Engineer: A histidine on a helix of the target, the CRISPR-associated protein Cas2 from Roseobacteraceae, lies against the CDR2 loop of our nanobody.

The target sequence is: MALFSITYDLVAEKDYDRLTDRLKELDTVKVQLSHWLLSADNSTIEVKDHLAGYIDEDDKLMVIEFSKKPAFTKAFQGTNNWLSRFF

The starting binder is: QVQLQESGGGLVQAGDSLRLSCTTSGSISSIKAVGWFRQAPGEEREFGASIFSDGFKIYADSVKGRFTISRDNAKNTVYLQMNSLKAEDTAVYYCAASNTNKVRAVESYNYWGQGTQVTVSS

Predicted structure:
């Protein structure tokens, strides 16, 4: 089981629903406008490859694995509750 | 048009490991995920794990860290490696295939195997 920070820049409005709908189906929390956290039993490359199927070629996606509790000033509602399951 | 055949079930002791196999055949090009469900007597089918065609894996909370799903594409076979088995893992295990990306719900799976019994004695 691993934790991932997922950030993206999407160019076309029509393709953001595909990615965000997929993220909602996984064990995730949205923490900022284009930043989600994910819990999955996959490698960083597997997570990136899976999510890349939900964006276009000119969109940007970054996946970073983390193991220490992130620090933040503000995040969307639910972030602390989600993080408490792992820290 | 898609056939699934489970194998590898049996009787084991708590703490043991067991590997289930699911071979798929037929018109498999439309299949987006293969998963394992389980059903204990008197209970509903419960999601265990699924693997997508791209290799991405999803696990139920009850099996995370103990079960590992994997695939051999050359053999059209999906495996469920079950470690540290507990009495509550006793169930009929079903392999299922889905042509959708929604893989936790029984209703999302179009094709099912006949099941294989796993019994874990204490």
């Amino acid at each position: 089981m691993a934790l991932f920070s997922i950030t993206y820049d999407l160019v076309a409005e029509k393709d953001y629903d595909r990615l965000t709908d997929r993220l909602k189906e996984l064990d995730t929390v949205k923490v900022q406008l284009s930043h989600w956290l994910l819990s999955a039993d996959n490698s960083t490359i597997e997570v990136k490859d899976h999510l890349a199927g939900y964006i276009d070629e000119d969109d940007k996606l970054m996946v970073i694995e983390f193991s220490k509790k992130p620090a933040f000033t503000k995040a969307f509602q639910g972030t602390n509750n989600w993080l408490s399951r792992f820290f | 048009q898609v056939q699934l055949q489970e194998s590898g079930g049996g009787l084991v002791q708590a703490g043991d490991s067991l590997r289930l196999s699911c071979t798929t055949s037929g018109s498999i090009s439309s299949i987006k995920a293969v998963g394992w469900f389980r059903q204990a007597p008197g209970e509903e089918r419960e999601f265990g794990a699924s693997i997508f065609s791209d290799g991405f894996k999803i696990y139920a909370d009850s099996v995370k860290g103990r079960f590992t799903i994997s695939r051999d594409n050359a053999k059209n076979t999906v495996y469920l490696q079950m470690n540290s088995l507990k009495a509550e893992d006793t169930a009929v295990y079903y392999c299922a295939a889905s042509n959708t990306n929604k893989v936790r719900a029984v209703e999302s799976y179009n094709y099912w195997g006949q099941g294989t019994q796993v019994t874990v004695s204490s």

How do they meet?

Analyst: The structures and binding effects here all come from computation, not measurement. Numbering is sequential along each chain, not by an antibody scheme. The histidine, target His50, hydrogen bonds to binder Asp54 and touches binder Phe52 and Phe56. Beside it lie the target's nonpolar Leu26 and Val47, while CDR3 reaches target Arg22, Glu25 and Tyr54.

Engineer: Does Phe56Met make the binder less effective?

Analyst: No, it is predicted to be more effective, and becomes the running best. This CDR2 methionine keeps the ring's contacts with target Leu26, Val47 and His50, though not Asn42. Binder Gly55 gains a backbone hydrogen bond to target Asn42, and binder Lys57 moves its salt bridge from target Glu46 to Asp41. A flexible nonpolar chain may let the loop settle better.

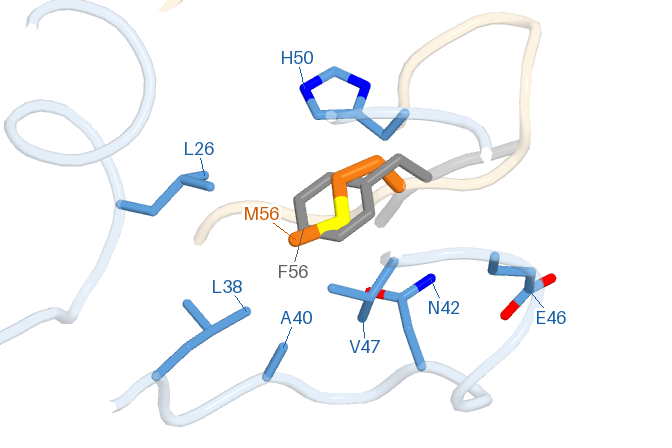
Phe56Met near target Leu26, Asn42, Val47 and His50, with the old side chain gray, the new one orange and target residues blue. These views use one predicted model apiece and draw its polar contacts as dashes; the description keeps to bonds found in a majority of the models.

Engineer: What would you anticipate from Asn101Glu?

Analyst: A predicted improvement, so it is carried forward. This CDR3 position keeps its backbone hydrogen bond to target Arg22, and the longer side chain now rests against target Tyr54. A negative charge near that arginine is chemically reasonable, but the contacts do not establish the cause.

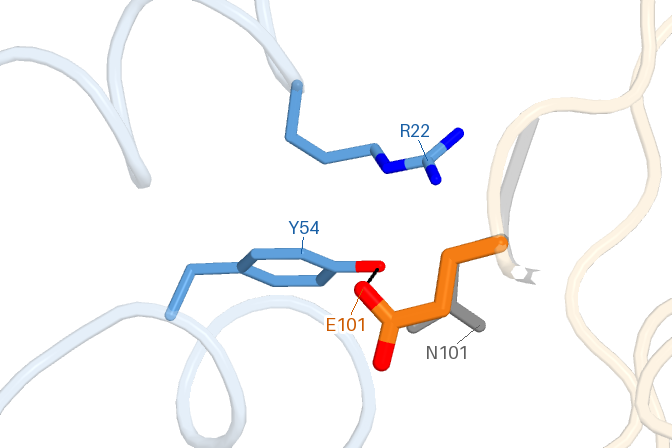
Asn101Glu beside target Arg22 and Tyr54.

Engineer: Does Ile58Asn/Glu101Phe weaken or strengthen the grip?

Analyst: It greatly weakens the predicted grip, and no reliable bound arrangement emerges. In the running best, Ile58 touches target Leu26, and Glu101 meets target Arg22 and Tyr54. A polar amide may suit the leucine poorly, or the ring may crowd CDR3; the effects cannot be separated.

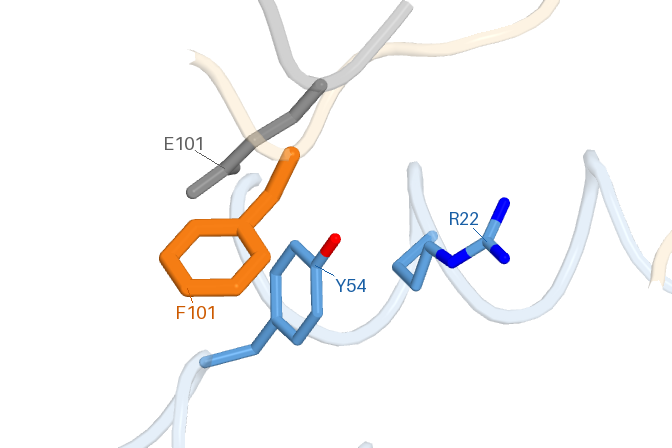
Glu101Phe with target Arg22 and Tyr54.

Engineer: Does Met56Phe/Glu101Leu leave the binder less effective?

Analyst: Yes, far less in the prediction, which cannot place it with confidence. The mutant gives up both the methionine against target Leu26, Val47 and His50 and the glutamate beside target Arg22 and Tyr54. Neither mutation can take all the blame, and neither is kept.

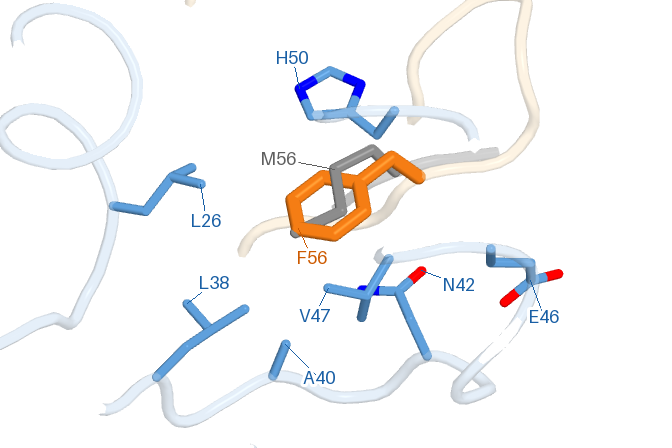
Met56Phe among target Leu26, Asn42, Val47 and His50.

Engineer: What outcome would you expect from Asp54Gln/Lys57Leu?

Analyst: A steep predicted decline, with no dependable placement. Binder Asp54 hydrogen bonds to target His50, and binder Lys57 pairs with target Asp41. Both CDR2 charges disappear, and leucine cannot form a salt bridge, so lost polar pairing is a plausible cause.

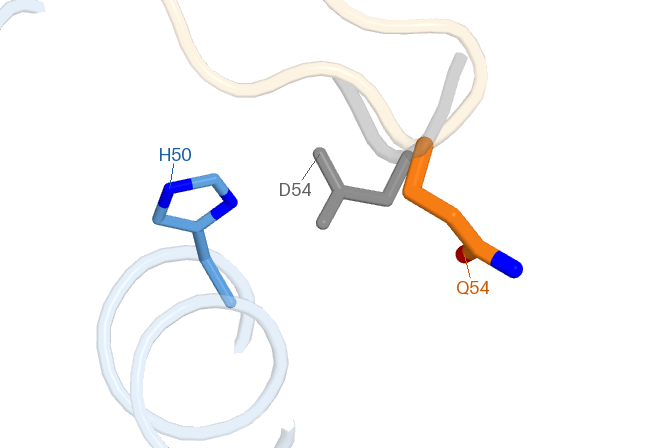
Asp54Gln beside target His50, with the mutant laid onto the earlier design's pose.

Engineer: Is the grip weaker or stronger with Ser108Asp?

Analyst: Neither; the modelled grip is essentially unchanged. At this CDR3 position, neither serine nor aspartate makes lasting contact with the target. The binder's framework Lys64 loses a hydrogen bond to the backbone of target Ser39 at no evident cost. The running best keeps serine.

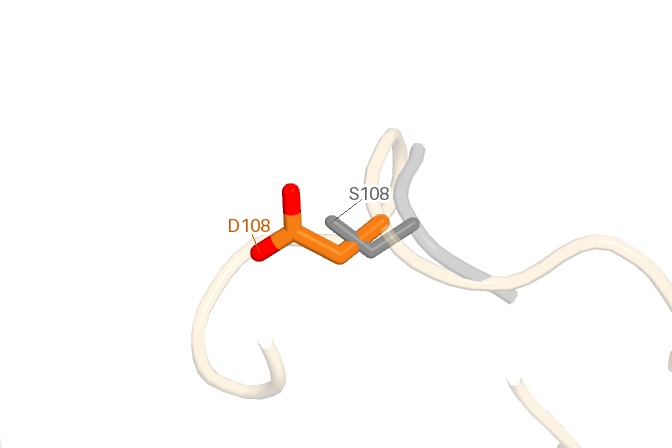
Ser108Asp, with no target residue close enough to draw.

Engineer: Does Gly55Tyr/Tyr59Phe render the binder less effective?

Analyst: No, more effective by prediction, and both mutations join the running best. In CDR2, Tyr55 keeps the backbone hydrogen bond to target Asn42 and adds packing against target Glu46. Binder Phe59, lacking the hydroxyl, still touches target Asp41 but loses the hydrogen bond to it and the contact with target Met1. Binder Lys57 also settles against target Asn42. Added packing may help, but neither mutation earns the credit alone.

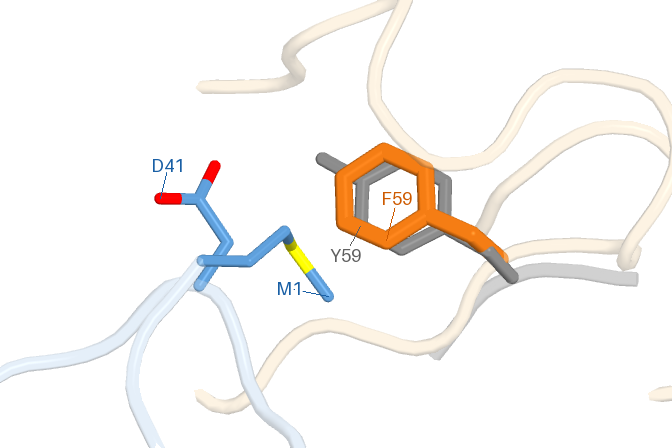
Tyr59Phe beside target Met1 and Asp41.

Engineer: What would you anticipate for binding with Glu101Gly?

Analyst: Essentially no predicted change. The hydrogen bond and packing with target Tyr54 vanish, while the backbone bond to target Arg22 survives. That suggests the glutamate's charge and side-chain contacts are dispensable here, leaving its earlier advantage over asparagine unexplained. Glu101 stays.

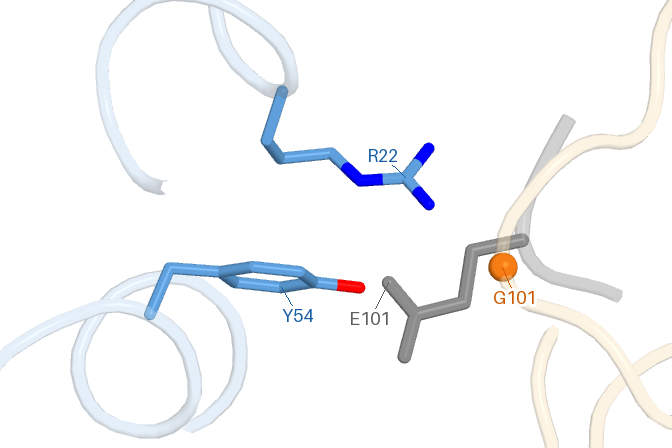
Glu101Gly near target Arg22 and Tyr54.

Engineer: Does Tyr55Leu loosen or tighten the hold?

Analyst: Neither; the computed hold is about the same. Leucine preserves the backbone bond to target Asn42 and the packing against target Glu46, and binder Lys64 regains its bond to target Ser39. An aromatic ring seems unnecessary, though the running best retains it.

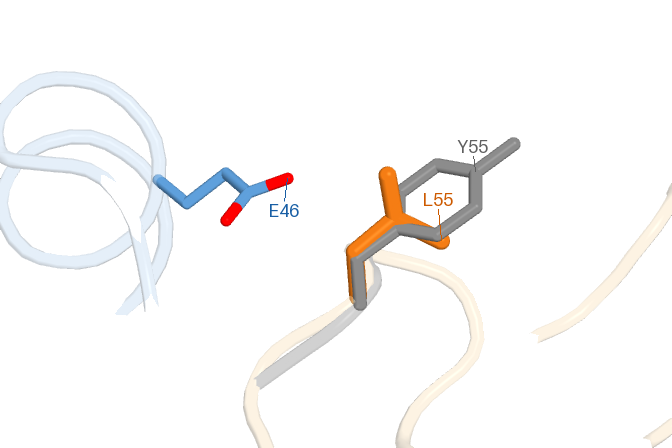
Tyr55Leu beside target Glu46.

Engineer: Is the binder less effective with Tyr55Ser?

Analyst: No, it is predicted to be equally effective, and tyrosine stays. Serine keeps the backbone bond to target Asn42 but no longer touches target Glu46. Binder Lys57 loses its packing against target Asn42, while binder Lys64 again bonds to target Ser39. The Glu46 contact therefore appears to contribute little.

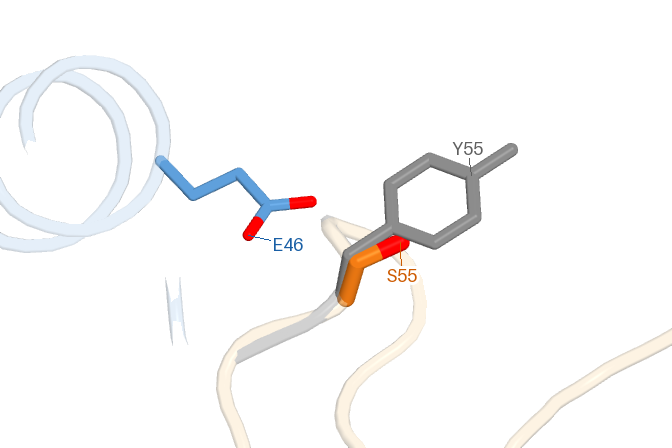
Tyr55Ser beside target Glu46.

Engineer: And what would you expect from Tyr55Val?

Analyst: A large predicted decline. Valine retains both the bond to target Asn42 and the contact with target Glu46. Binder Lys57 stops packing against target Asn42, as it does with serine, and binder Lys64 leaves target Met1. These contacts hardly explain the drop. Valine branches right next to the backbone, unlike glycine, tyrosine, leucine or serine, and may strain this loop.

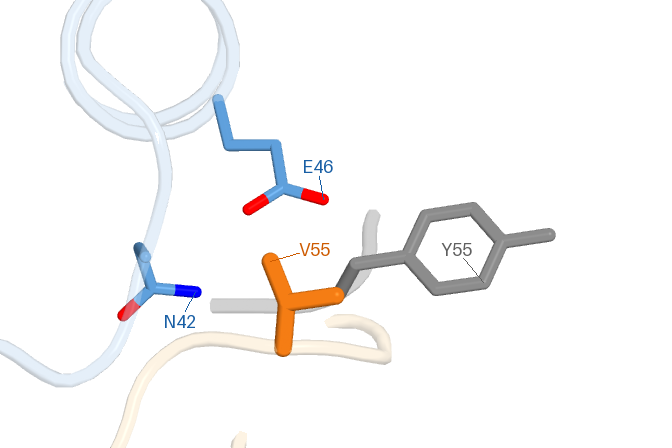
Tyr55Val with target Asn42 and Glu46.

Engineer: Does Met56Phe/Glu101Asn weaken or strengthen the grip?

Analyst: It weakens the predicted grip, so both reversions are dropped. Binder Asn101 matches glutamate's contacts, and binder Phe56 adds target Asn42 to methionine's. However, binder Tyr55 loses its bond to Asn42, and binder Phe52 leaves target Arg22. Binder Lys57 loses its bond to the backbone of target Asp41 and gains a salt bridge with target Glu46. This partly undoes the rearrangement seen with Phe56Met, suggesting that the ring shifts CDR2, although both mutations may contribute.

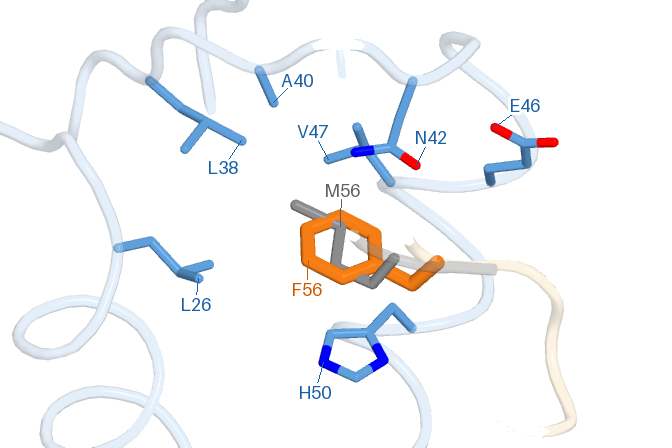
Met56Phe near target Leu26, Asn42, Glu46, Val47 and His50.

Engineer: Does Ile58Pro/Arg104Tyr make binding less effective?

Analyst: Yes, much less in the model, with no trustworthy complex. Beforehand, binder Ile58 touches target Leu26, and Arg104 in CDR3 hydrogen bonds to the backbone of target Glu25. Proline restricts the backbone and lacks an amide hydrogen, so it could distort CDR2, but this pair does not isolate it.

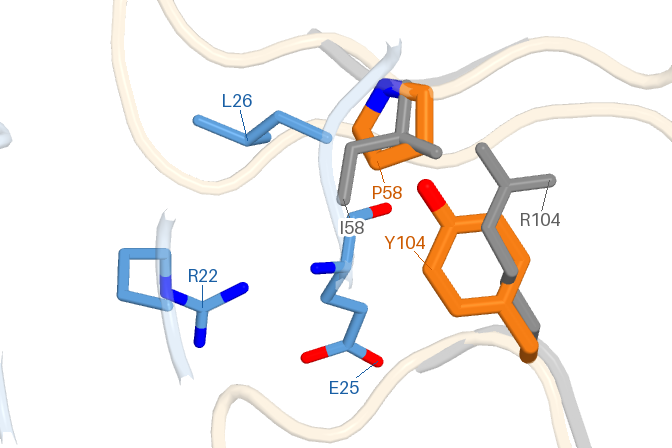
Ile58Pro/Arg104Tyr laid onto the earlier design's pose, near target Arg22, Glu25 and Leu26.

Engineer: What outcome would you anticipate from Lys57Ser/Phe59Leu?

Analyst: A sharp decline in predicted binding. Binder Lys57 engages target Asp41 through a salt bridge, packing and a hydrogen bond to its backbone, and also holds target Asn42. Serine only grazes target Leu26 and Asn42. Binder Leu59 scarcely reaches Asp41, where the ring rests in the running best, and binder Lys64 leaves target Met1. The smaller side chains probably cannot hold this target loop.

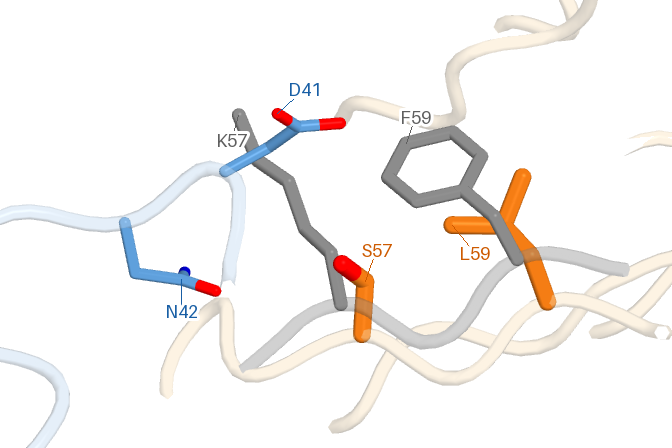
Lys57Ser/Phe59Leu beside target Asp41 and Asn42.

Engineer: Is the hold weaker or stronger with Lys57Phe/Val103Gly?

Analyst: Far weaker, as predicted by a model that finds no convincing way to seat the binder. Phenylalanine cannot replace lysine's charge pairing with target Asp41. Binder Val103 bonds through its backbone to target Glu25; glycine could too, but might loosen CDR3. Either mutation could be responsible.

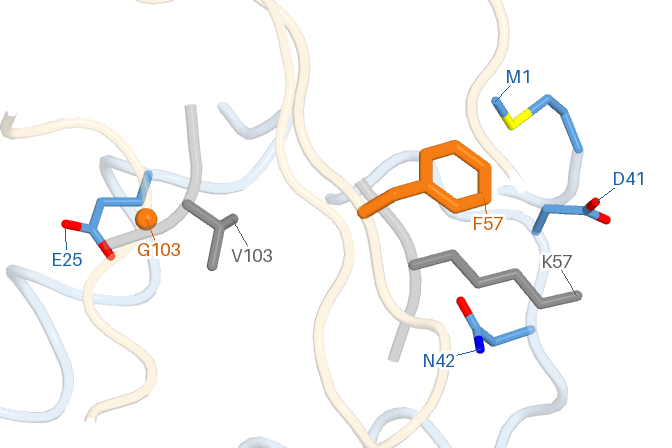
Lys57Phe/Val103Gly with target Met1, Glu25, Asp41 and Asn42.

Engineer: Does Phe52Leu/Ile58Phe render the binder less effective?

Analyst: No, it is predicted to be more effective, and becomes the running best. Binder Leu52 only brushes target Arg22 and His50, which phenylalanine packs against. Meanwhile binder Phe58 extends beyond isoleucine's contact with target Leu26 to reach Arg22 and Glu25. Binder Lys57, Lys64 and Glu101 lose packing against target Asn42, Met1 and Tyr54, respectively. The smaller residue at 52 may make room for a ring across the carbon-rich parts of those target side chains, but the gain belongs to the pair.

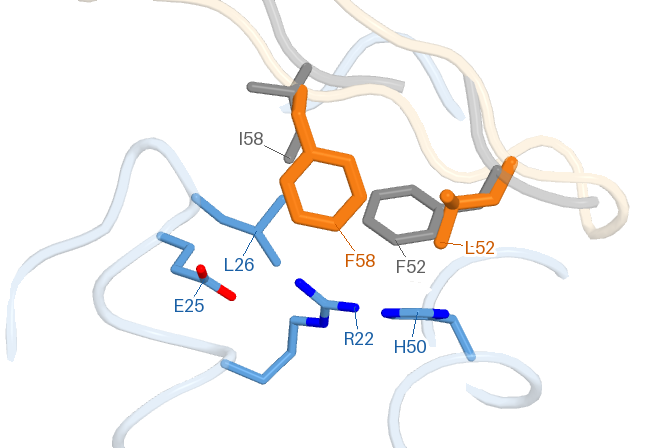
Phe52Leu/Ile58Phe among target Arg22, Glu25, Leu26 and His50.

Engineer: What would you expect from Arg104Tyr alone?

Analyst: Essentially no change in computed binding, so arginine stays. Tyrosine likewise touches target Glu25 and hydrogen bonds to its backbone, so positive charge seems unnecessary. Binder Tyr55 gains contact with target Glu46, while binder Phe58 loses target Glu25. This tolerance points toward proline as the trouble in Ile58Pro/Arg104Tyr, although the surrounding sequence differs.

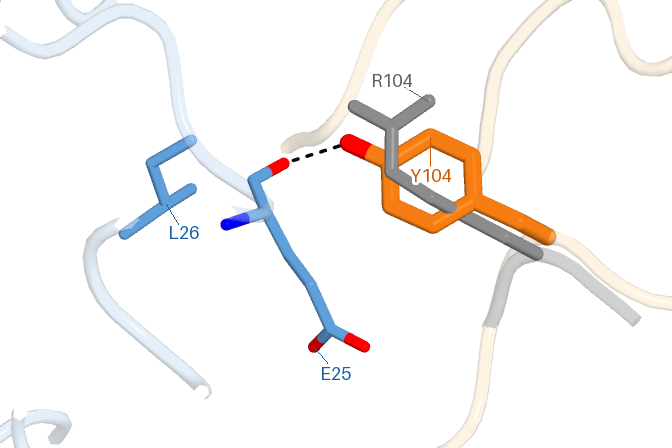
Arg104Tyr beside target Glu25 and Leu26.

Engineer: Does Asp54His/Tyr55Ala weaken or strengthen the grip?

Analyst: It greatly weakens the modelled grip. Binder His54 still touches and hydrogen bonds to target His50, and binder Ala55 keeps its backbone bond to target Asn42, but binder Lys57 loses its own backbone bond to Asn42. Since small serine is tolerated at 55, replacing the compact, acidic aspartate is the likelier cause, though that remains an inference.

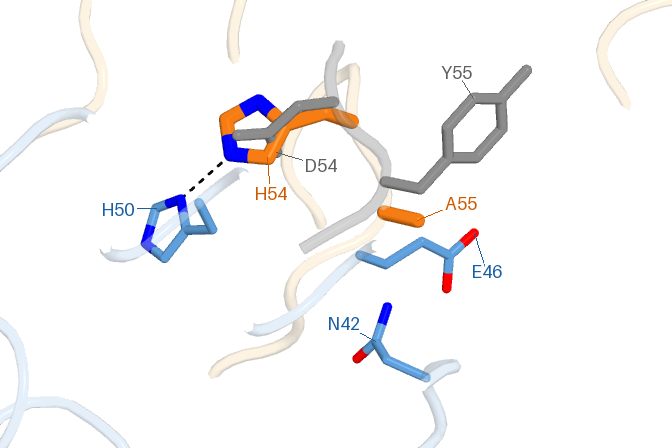
Asp54His/Tyr55Ala near target Asn42, Glu46 and His50.

Engineer: Which design is best overall?

Analyst: The one carrying Phe52Leu/Gly55Tyr/Phe56Met/Ile58Phe/Tyr59Phe/Asn101Glu. It is predicted to bind far better than the start, with a confidently modelled interface.

Its sequence is: QVQLQESGGGLVQAGDSLRLSCTTSGSISSIKAVGWFRQAPGEEREFGASILSDYMKFFADSVKGRFTISRDNAKNTVYLQMNSLKAEDTAVYYCAASNTEKVRAVESYNYWGQGTQVTVSS

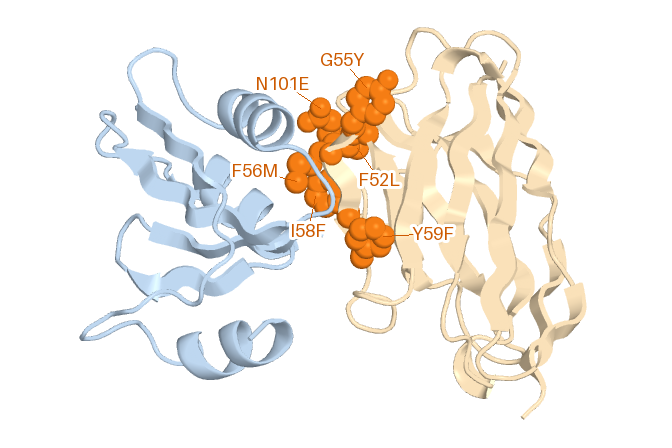
The whole final complex, with the target pale blue, the binder pale orange and side chains that differ from the start as orange spheres.

Engineer: What does this target want from a binder?

Analyst: The predictions favor an interface carried by CDR2. They prefer flexible, nonpolar methionine at binder position 56, against target Leu26, Val47 and His50. They favor phenylalanine at 58, paired with leucine at 52, to cover target Arg22, Glu25 and Leu26. Around these, they favor keeping binder Asp54 at target His50 and the long, positive binder Lys57 at target Asp41, though that evidence comes from double mutants. Binder Tyr55 and Phe59 are favored together, with 55 bonding through its backbone to target Asn42 and also accepting leucine or serine.

At the edges, binder Lys64 pairs with target Asp27. Binder position 101 accepts glutamate or glycine for its backbone bond to target Arg22, and 104 accepts arginine or tyrosine against target Glu25. The predictions argue against valine at binder position 55 and, less certainly because these mutations come in pairs, against asparagine or proline at 58, large nonpolar residues at 101, and removing the charges at 54 and 57.